# Shaping a minibinder on the surface of a CheW-like domain

The binder covers a largely hydrophobic patch of strands and loops on a CheW-like domain-containing protein from Rheinheimera. It is a 71-residue minibinder with a short strand and three helices. The structures here are modelled, so every effect on binding is a prediction, not a measurement.

Target: MDQLHVLPFSLNQHQLAIPLAEVVKVLPALLWTPLPGAPGTVDGVINIQGMPLVQINLARCFGWPAPPLQLWRPLLWLQLKRRQVLIPVDQVGPVLCFDAAALLINSDPQINSNLLKGVICTETGVLLIQDIEQLLSDADESMLQAALQQAQLAHAAALVQP

Starting design: NIRSEFDFNEPYDAMVLKILEIFEKKHGHKPKNYEDYVKALKEYSQAFINSGDDDELFDPKKMLKKWKEKQ

Modelled complex:
């Protein structure tokens, strides 16, 4: 019997979750800097010990309104196939375990099904199971690679200046 | 058939308390307004970015494993 563990979290009015295997860490909010040339769904970059991690605006991926400014948003550190990323969320919940057979196809036309692995019905409502590989398209990835390379060149040039 | 397991809100609340403790230790008073809370987070964020070294508390897979061993 296949069991799935997920990390649930809230974003705006929605209850979402990411497969636990894809979560590296849960962090406090960190300050990020803008990344010129990045896709519109990327807030910016945080450089942790020389490793640039891009912060993705998940609400914008879904076409949802920007949430109010919140100081204490948890930050999900995720491992995609091509890179690690950071996603701020409103609140995390307890790890849930369920049978993979419980996963259903999303039927809500206002929710982009291409971003989901599926949905699960709970006693409190619908839980949207994220397909995090869909958060960055091939075009997004190309834009990020170019933007990060340009930022590294600008940083190196600044260090060499007399 | 949905089973609830380890809750990461408690570790997150502990992080927030730690941020506030660091601010109080440095500045000699608790945060008093929005600007103080922003400064507290900025100072903690910079320290974390420089150190990168608080992995154990916030790795959900490791925490779930420890939680299951206690059940």
């Amino acid at each position: 019997m296949d069991q799935l563990h997920v990390l649930p979290f809230s974003l705006n009015q929605h209850q979402l979750a990411i497969p636990l295997a894809e979560v590296v860490k849960v962090l406090p909010a960190l300050l990020w800097t803008p990344l010129p040339g990045a896709p519109g769904t990327v807030d910016g970059v945080i450089n942790i010990q020389g490793m640039p991690l891009v912060q993705i605006n998940l609400a914008r991926c879904f076409g949802w309104p920007a949430p109010p400014l919140q100081l204490w948003r948890p930050l999900l550190w995720l491992q995609l196939k091509r890179r690690q990323v950071l996603i701020p969320v409103d609140q995390v919940g307890p790890v849930l375990c369920f049978d993979a057979a419980a996963l259903l196809i999303n039927s809500d036309p206002q929710i982009n099904s291409n971003l989901l692995k599926g949905v699960i019905c709970t006693e409190t409502g619908v839980l949207l199971i994220q397909d995090i590989e869909q958060l960055l398209s091939d075009a997004d990835e190309s834009m990020l690679q170019a933007a990060l390379q340009q930022a590294q060149l600008a940083h190196a040039a600044a260090l060499v200046q007399p | 058939n949905i089973r609830s397991e380890f809750d990461f809100n408690e570790p997150y609340d502990a992080m927030v308390l730690k941020i506030l403790e660091i601010f109080e230790k440095k500045h000699g008073h608790k945060p008093k307004n929005y600007e103080d809370y922003v400064k507290a987070l900025k100072e903690y964020s910079q320290a974390f970015i420089n150190s990168g070294d608080d992995d154990e508390l916030f790795d959900p897979k490791k925490m779930l494993k420890k939680w299951k061993e206690k059940q």

Each round mutates the running best, which at first is the starting design. Mutated residues always belong to the binder, and the residues they touch belong to the target.

## Round 1

Phenylalanine 6 goes to isoleucine, serine 51 to tyrosine and phenylalanine 58 to lysine. Phe6 pairs backbones with Val95, Ser51 has no steady contact, and Phe58 packs and pairs backbones with Val26. Would this variant outcompete the running best?

No, it is predicted to lose, and its placement is uncertain. Lysine may suit the greasy Val26 less than a ring does.

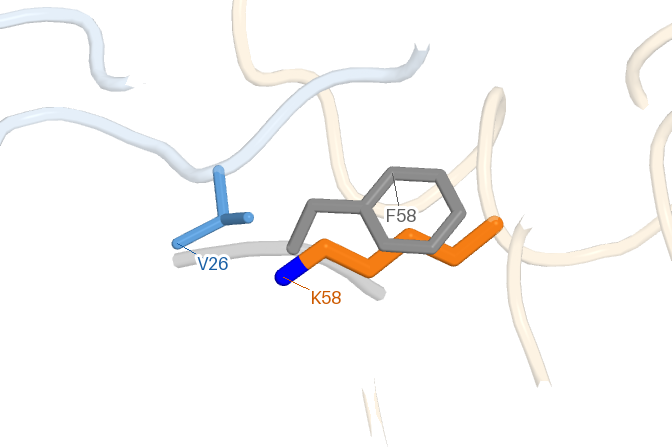
Phenylalanine 58 to lysine near Val26, overlaid on the earlier design's pose, with the old side chain gray, the new one orange and target residues blue. Each close-up shows one of several predicted models, with close polar atoms joined by dashes; some don't hold up in repeat predictions, and the text doesn't count them.

## Round 2

Phenylalanine 6 and phenylalanine 48 both go to leucine, and serine 51 to asparagine. Phe6 pairs with Val95, Phe48 rests on Leu27 and Leu30, and Ser51 has no regular partner. Would you agree that this makes a better binder?

The prediction disagrees: it binds worse, with no reliable pose. Leucine may cover the target's leucines less fully than phenylalanine.

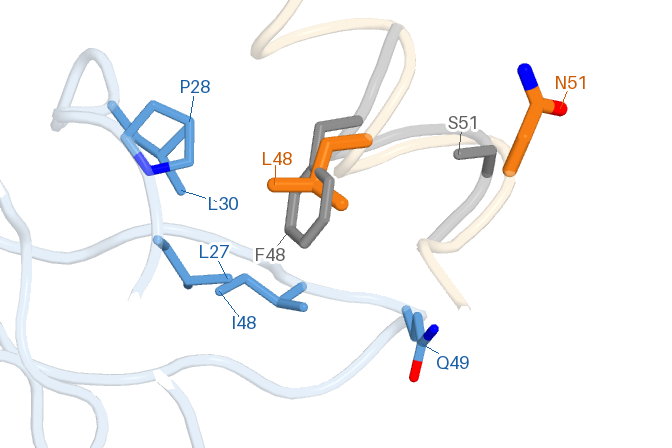
Phenylalanine 48 to leucine and serine 51 to asparagine, with Leu27, Leu30 and Gln49.

## Round 3

Serine 51, without a steady contact, goes to leucine, and lysine 61 to asparagine. Lys61 lies against Leu20 and hydrogen-bonds to the Val23 backbone. Does the pair gain affinity?

No, predicted affinity falls, and the docking is doubtful. Asparagine may be too short to do both of lysine's jobs.

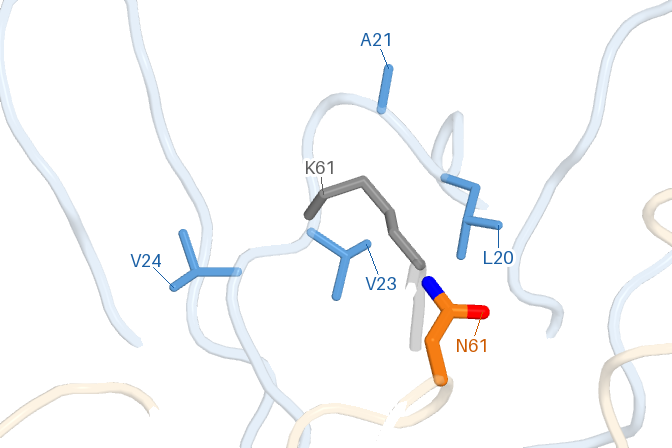
Lysine 61 to asparagine near Leu20 and Val23, overlaid on the earlier design's pose.

## Round 4

Glutamate 5 goes to serine, phenylalanine 6 to methionine and proline 60 to leucine. Glu5 hydrogen-bonds to His5 and, like Phe6, pairs with Val95; Pro60 nestles against Leu20, Val23 and Lys25. Is it correct to say that the variant outperforms the running best?

No, it is predicted to underperform, and no trustworthy complex emerges. Serine's short reach or the loss of proline's compact, rigid ring could be responsible.

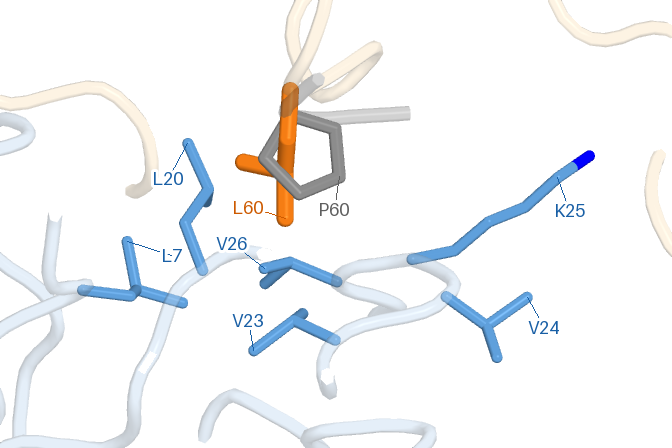
Proline 60 to leucine, with Leu20, Val23 and Lys25.

## Round 5

Glutamate 5 goes to aspartate, valine 38 to alanine and phenylalanine 48 to leucine. Glu5 meets His5 and Val95, Val38 grazes Leu71, and Phe48 covers Leu27 and Leu30. Is it true that the two designs bind about equally?

False: the variant is predicted to bind worse, and its position is unresolved. Every side chain shrinks, so reach and packing may suffer together.

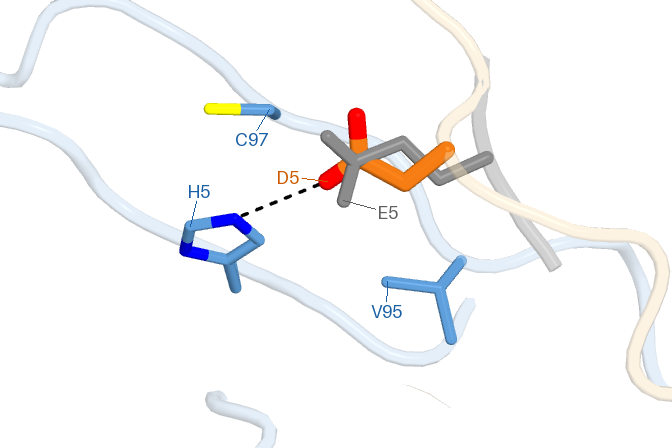
Glutamate 5 to aspartate, with His5, Val95 and Cys97.

## Round 6

Valine 16 goes to phenylalanine and phenylalanine 58 to aspartate. Val16 touches Trp72, while Phe58 sits on Val26. Does the variant hold on as well as before?

No, its predicted hold is weaker, with no dependable arrangement. A ring might crowd Trp72, and a carboxylate is a poor partner for valine.

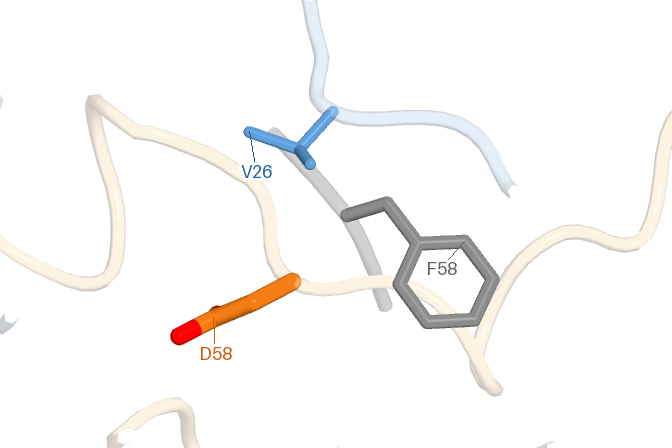
Phenylalanine 58 to aspartate, beside Val26.

## Round 7

Serine 4 goes to isoleucine, phenylalanine 8 to leucine and phenylalanine 58 to lysine. Ser4 brushes Pro94, Val95 and Leu96, Phe8 contacts Leu7, and Phe58 contacts Val26. Would this variant win a competition with the running best?

It would plausibly lose, by the prediction, and its pose is unclear. A charge at position 58 again accompanies a loss, though never as the only mutation.

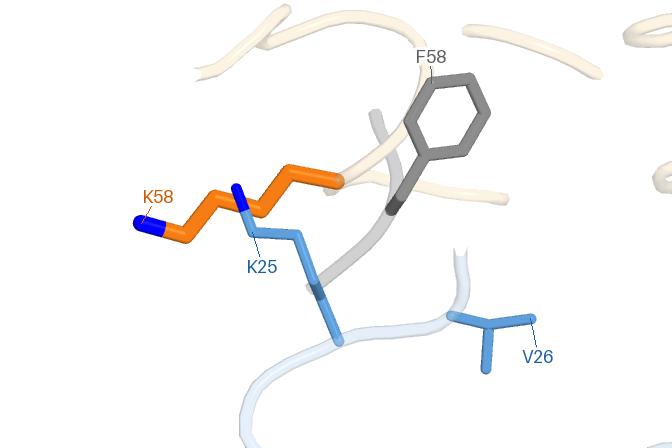
Phenylalanine 58 to lysine, with Lys25 and Val26.

## Round 8

Isoleucine 19 goes to methionine and phenylalanine 58 to tyrosine. Ile19 leans on Trp72, and Phe58 on Val26. Do you agree that the variant binds better?

The model disagrees, predicting worse binding without settling on a placement. Both mutations are conservative, and the contacts offer no explanation.

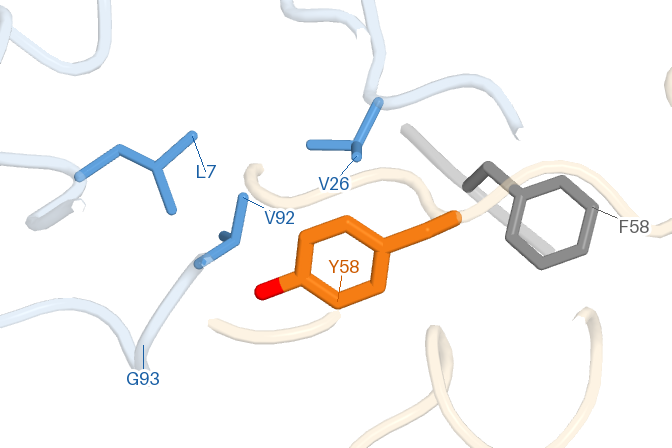
Phenylalanine 58 to tyrosine, with Leu7, Val26 and Val92.

## Round 9

Serine 45 goes to methionine and glycine 52 to histidine. Ser45 packs against Leu30 and hydrogen-bonds to the Leu31 backbone; Gly52 just reaches Gln49. Are these affinity-raising mutations?

No, together they reduce predicted affinity and leave the pose in doubt. Methionine lacks serine's hydroxyl, and replacing glycine may strain the binder's loop.

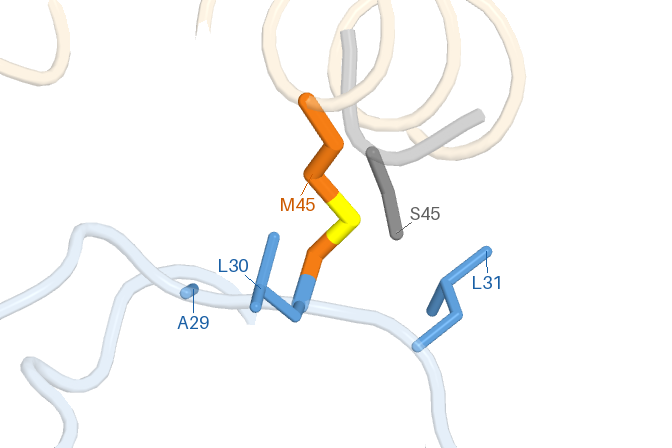
Serine 45 to methionine, with Ala29, Leu30 and Leu31.

## Round 10

Leucine 41 goes to tyrosine, phenylalanine 48 to histidine and aspartate 59 to asparagine. Leu41 touches Ala29, Leu71 and Trp72, Phe48 touches Leu27 and Leu30, and Asp59 skims Val24. Is it fair to say that this outperforms the running best?

No, it underperforms in the prediction and cannot be placed reliably. Tyrosine's rigid ring may fit awkwardly, or histidine may be too polar for the leucines.

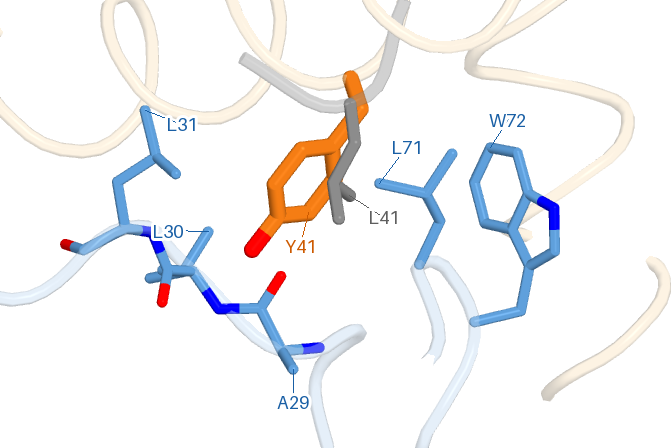
Leucine 41 to tyrosine, with Ala29, Leu71 and Trp72.

## Round 11

Methionine 15 goes to glutamine, valine 16 to isoleucine and phenylalanine 48 to histidine. Met15 lies on Pro28, Val16 on Trp72, and Phe48 on Leu27 and Leu30. True or false: binding stays about equal?

False, since predicted binding is worse and the geometry uncertain. Glutamine and histidine bring polar groups to hydrophobic contacts, a plausible cost.

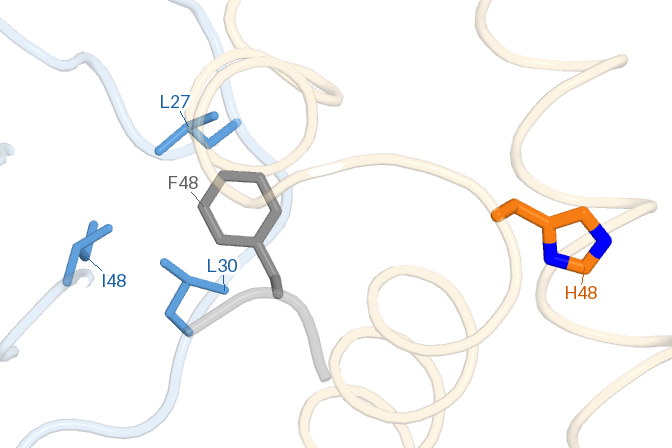
Phenylalanine 48 to histidine near Leu27, Leu30 and Ile48, overlaid on the earlier design's pose.

## Round 12

Tyrosine 34 goes to threonine and lysine 61 to tyrosine. Tyr34 grazes Leu69, while Lys61 engages Leu20 and the Val23 backbone. Does the binder keep its grip?

No, it is expected to hold less well, and no convincing pose appears. Losing lysine's flexible reach to Val23 may matter.

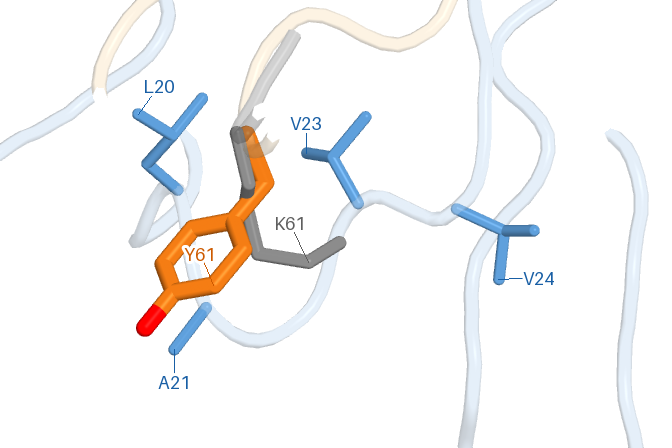
Lysine 61 to tyrosine, with Leu20, Ala21 and Val23.

## Round 13

Isoleucine 19, which packs against Trp72, goes to valine. Serine 51, with no steady partner, goes to threonine. Would this variant outcompete the running best?

Plausibly not; the predictions look evenly matched. Val19 still meets Trp72, Thr51 has no lasting contact, and the binder's Leu64 now touches Val95. Valine apparently preserves enough of the branched, nonpolar contact. The starting design stays the running best.

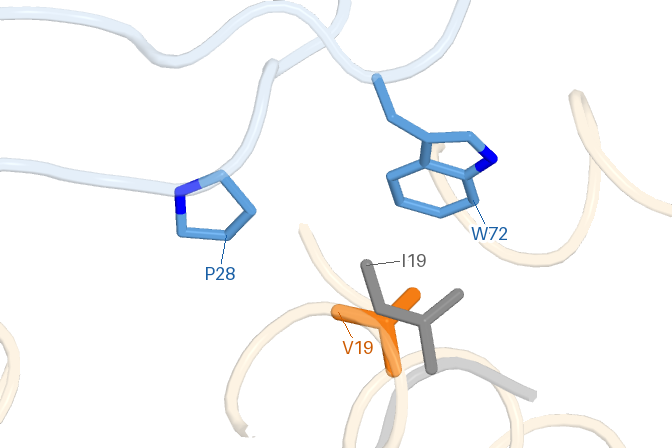
Isoleucine 19 to valine, with Pro28 and Trp72.

## Round 14

Leucine 41 goes to arginine and aspartate 54 to phenylalanine. Leu41 packs against Ala29, Leu71 and Trp72, and Asp54 has no steady contact. Would you agree that this is a better binder?

Yes, it is predicted to bind far better, and both mutations enter the running best. Arg41 still packs against Leu71 and Trp72 and adds a hydrogen bond to the Leu71 backbone. Phe54 lies against Lys25 and Trp77.

Elsewhere, the binder's Tyr12 and Tyr44 gain hydrogen bonds to the backbones of Arg73 and Pro28, respectively, and its Phe48 reaches Trp77. The binder's Leu20 leaves Trp72.

Arginine's long stem can stand in for leucine while its tip donates a hydrogen bond, and the new ring may bury more target surface. Both probably help, but their shares cannot be separated.

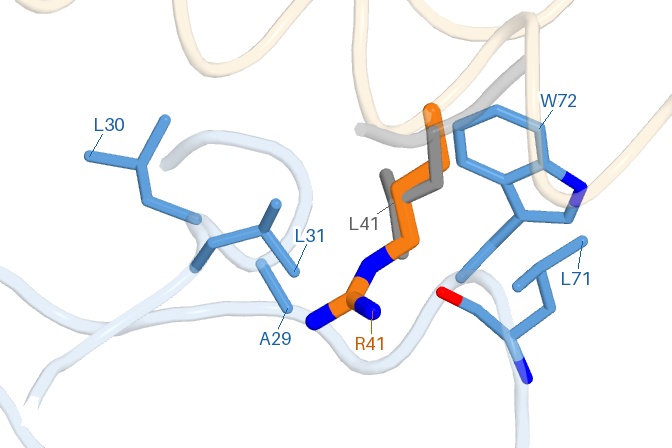
Leucine 41 to arginine, with Ala29, Leu71 and Trp72.

## Round 15

Valine 16 goes to isoleucine, serine 51 to aspartate and phenylalanine 58 to tyrosine. In the running best, Val16 touches Trp72 and the Ser51 backbone hydrogen-bonds to Gln49. Phe58 packs against Lys25 and Leu27 and pairs backbones with Val26. Does this combination gain affinity?

Yes, predicted affinity improves, and all three mutations are carried forward. Each new residue keeps its predecessor's partners, so the contacts do not explain the gain. Ile16 and Tyr58 appear in losing variants in rounds 11 and 8, which suggests that their effects depend on the surrounding sequence.

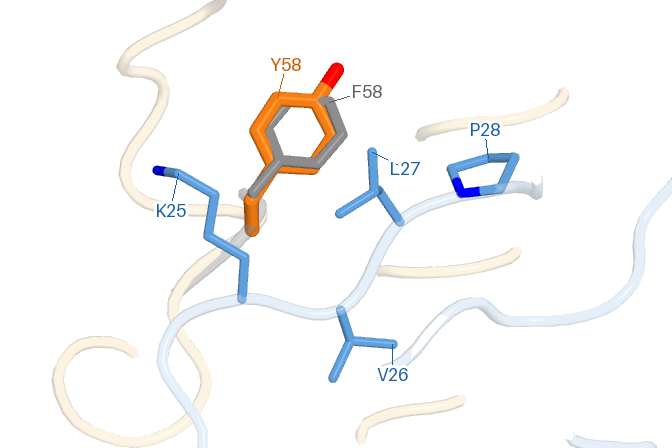
Phenylalanine 58 to tyrosine, with Lys25, Val26 and Leu27.

## Round 16

Serine 4 goes to threonine, phenylalanine 6 to tyrosine and lysine 61 to tyrosine. Ser4 brushes Pro94, Val95 and Leu96, Phe6 pairs with Val95, and Lys61 contacts Leu20 and the Val23 backbone. Is it correct that this variant outperforms the running best?

No, it is predicted to bind far worse. Thr4 has no steady contact, and Tyr6 hydrogen-bonds to Trp72 instead of pairing with Val95. Tyr61 still packs against Leu20 but bonds to the backbones of Leu20 and Ala21 rather than Val23. The binder's Pro60 loses Val26. The new bonds apparently fail to repay the disturbed strand pairing and packing.

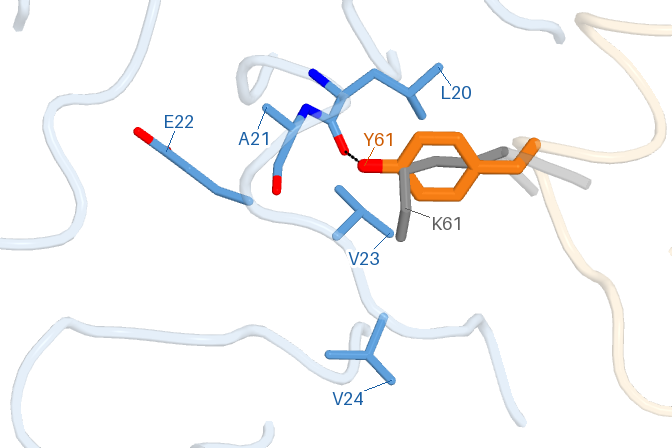
Lysine 61 to tyrosine, with Leu20, Ala21 and Val23.

## Round 17

Isoleucine 2 goes to tyrosine and tyrosine 37 to histidine. Ile2 rests on Ile120 and Thr122, while Tyr37 lightly touches Leu71 and Trp72. Is it true that the two designs bind about equally?

False; the variant is predicted to bind worse. Tyr2 keeps Thr122 but trades Ile120 for Leu96 and Phe98. His37 remains marginal, and the binder's Tyr34 and Val38 gain contact with Leu71. These contacts do not clearly account for the decline.

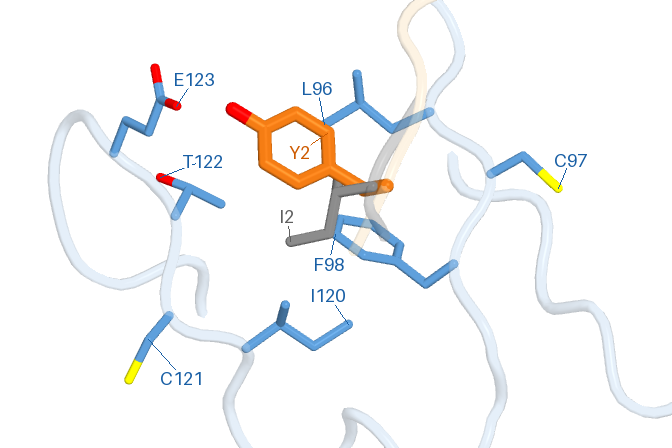
Isoleucine 2 to tyrosine, with Leu96, Phe98, Ile120 and Thr122.

## What this target wants

The best design comes from round 15 and carries Ile16, Arg41, Asp51, Phe54 and Tyr58. It has a confidently modelled interface and is predicted to bind far better than the start.

Final design: NIRSEFDFNEPYDAMILKILEIFEKKHGHKPKNYEDYVKARKEYSQAFINDGDFDELYDPKKMLKKWKEKQ

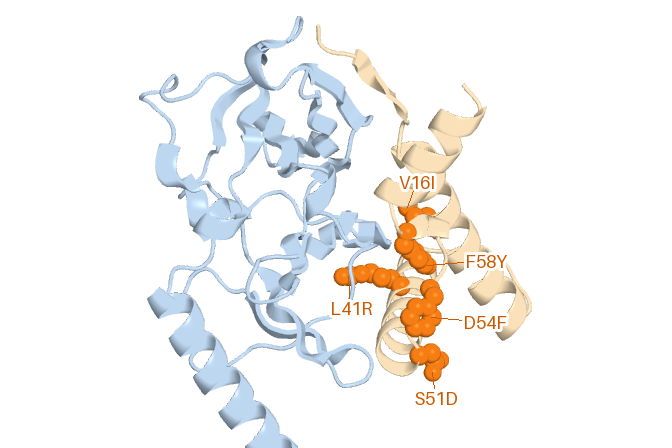
The whole final complex, with the target pale blue, the binder pale orange and side chains that differ from the start as orange spheres.

The predictions favor preserving backbone pairing: binder residues 3, 5 and 6 with the target's Cys97 and Val95, and residue 58 with Val26. Around the target's Pro28 and Trp72, they favor the binder's Tyr12 and nonpolar side chains at 15, 16 and 19. Binder position 41 suits arginine, which both packs and bonds to the target's backbone. Tyr44 and the small Ser45 also combine packing with backbone hydrogen bonds.

Aromatic rings are favored at binder position 48, over Leu27, Leu30, Ile48 and Trp77, and at 58, over Lys25 and Leu27. Phe54 arrives with the largest gain, although its contacts are not among those seen in the final model. Near the target's Leu20 and Val23, the binder's compact Pro60 and long Lys61 are worth keeping.

The predictions disfavor charge at binder position 58, leucine or histidine at 48, shorter side chains at 5, and the replacements tried for Phe6 and Lys61. Every round combines mutations, so these preferences are inferred from patterns rather than isolated effects.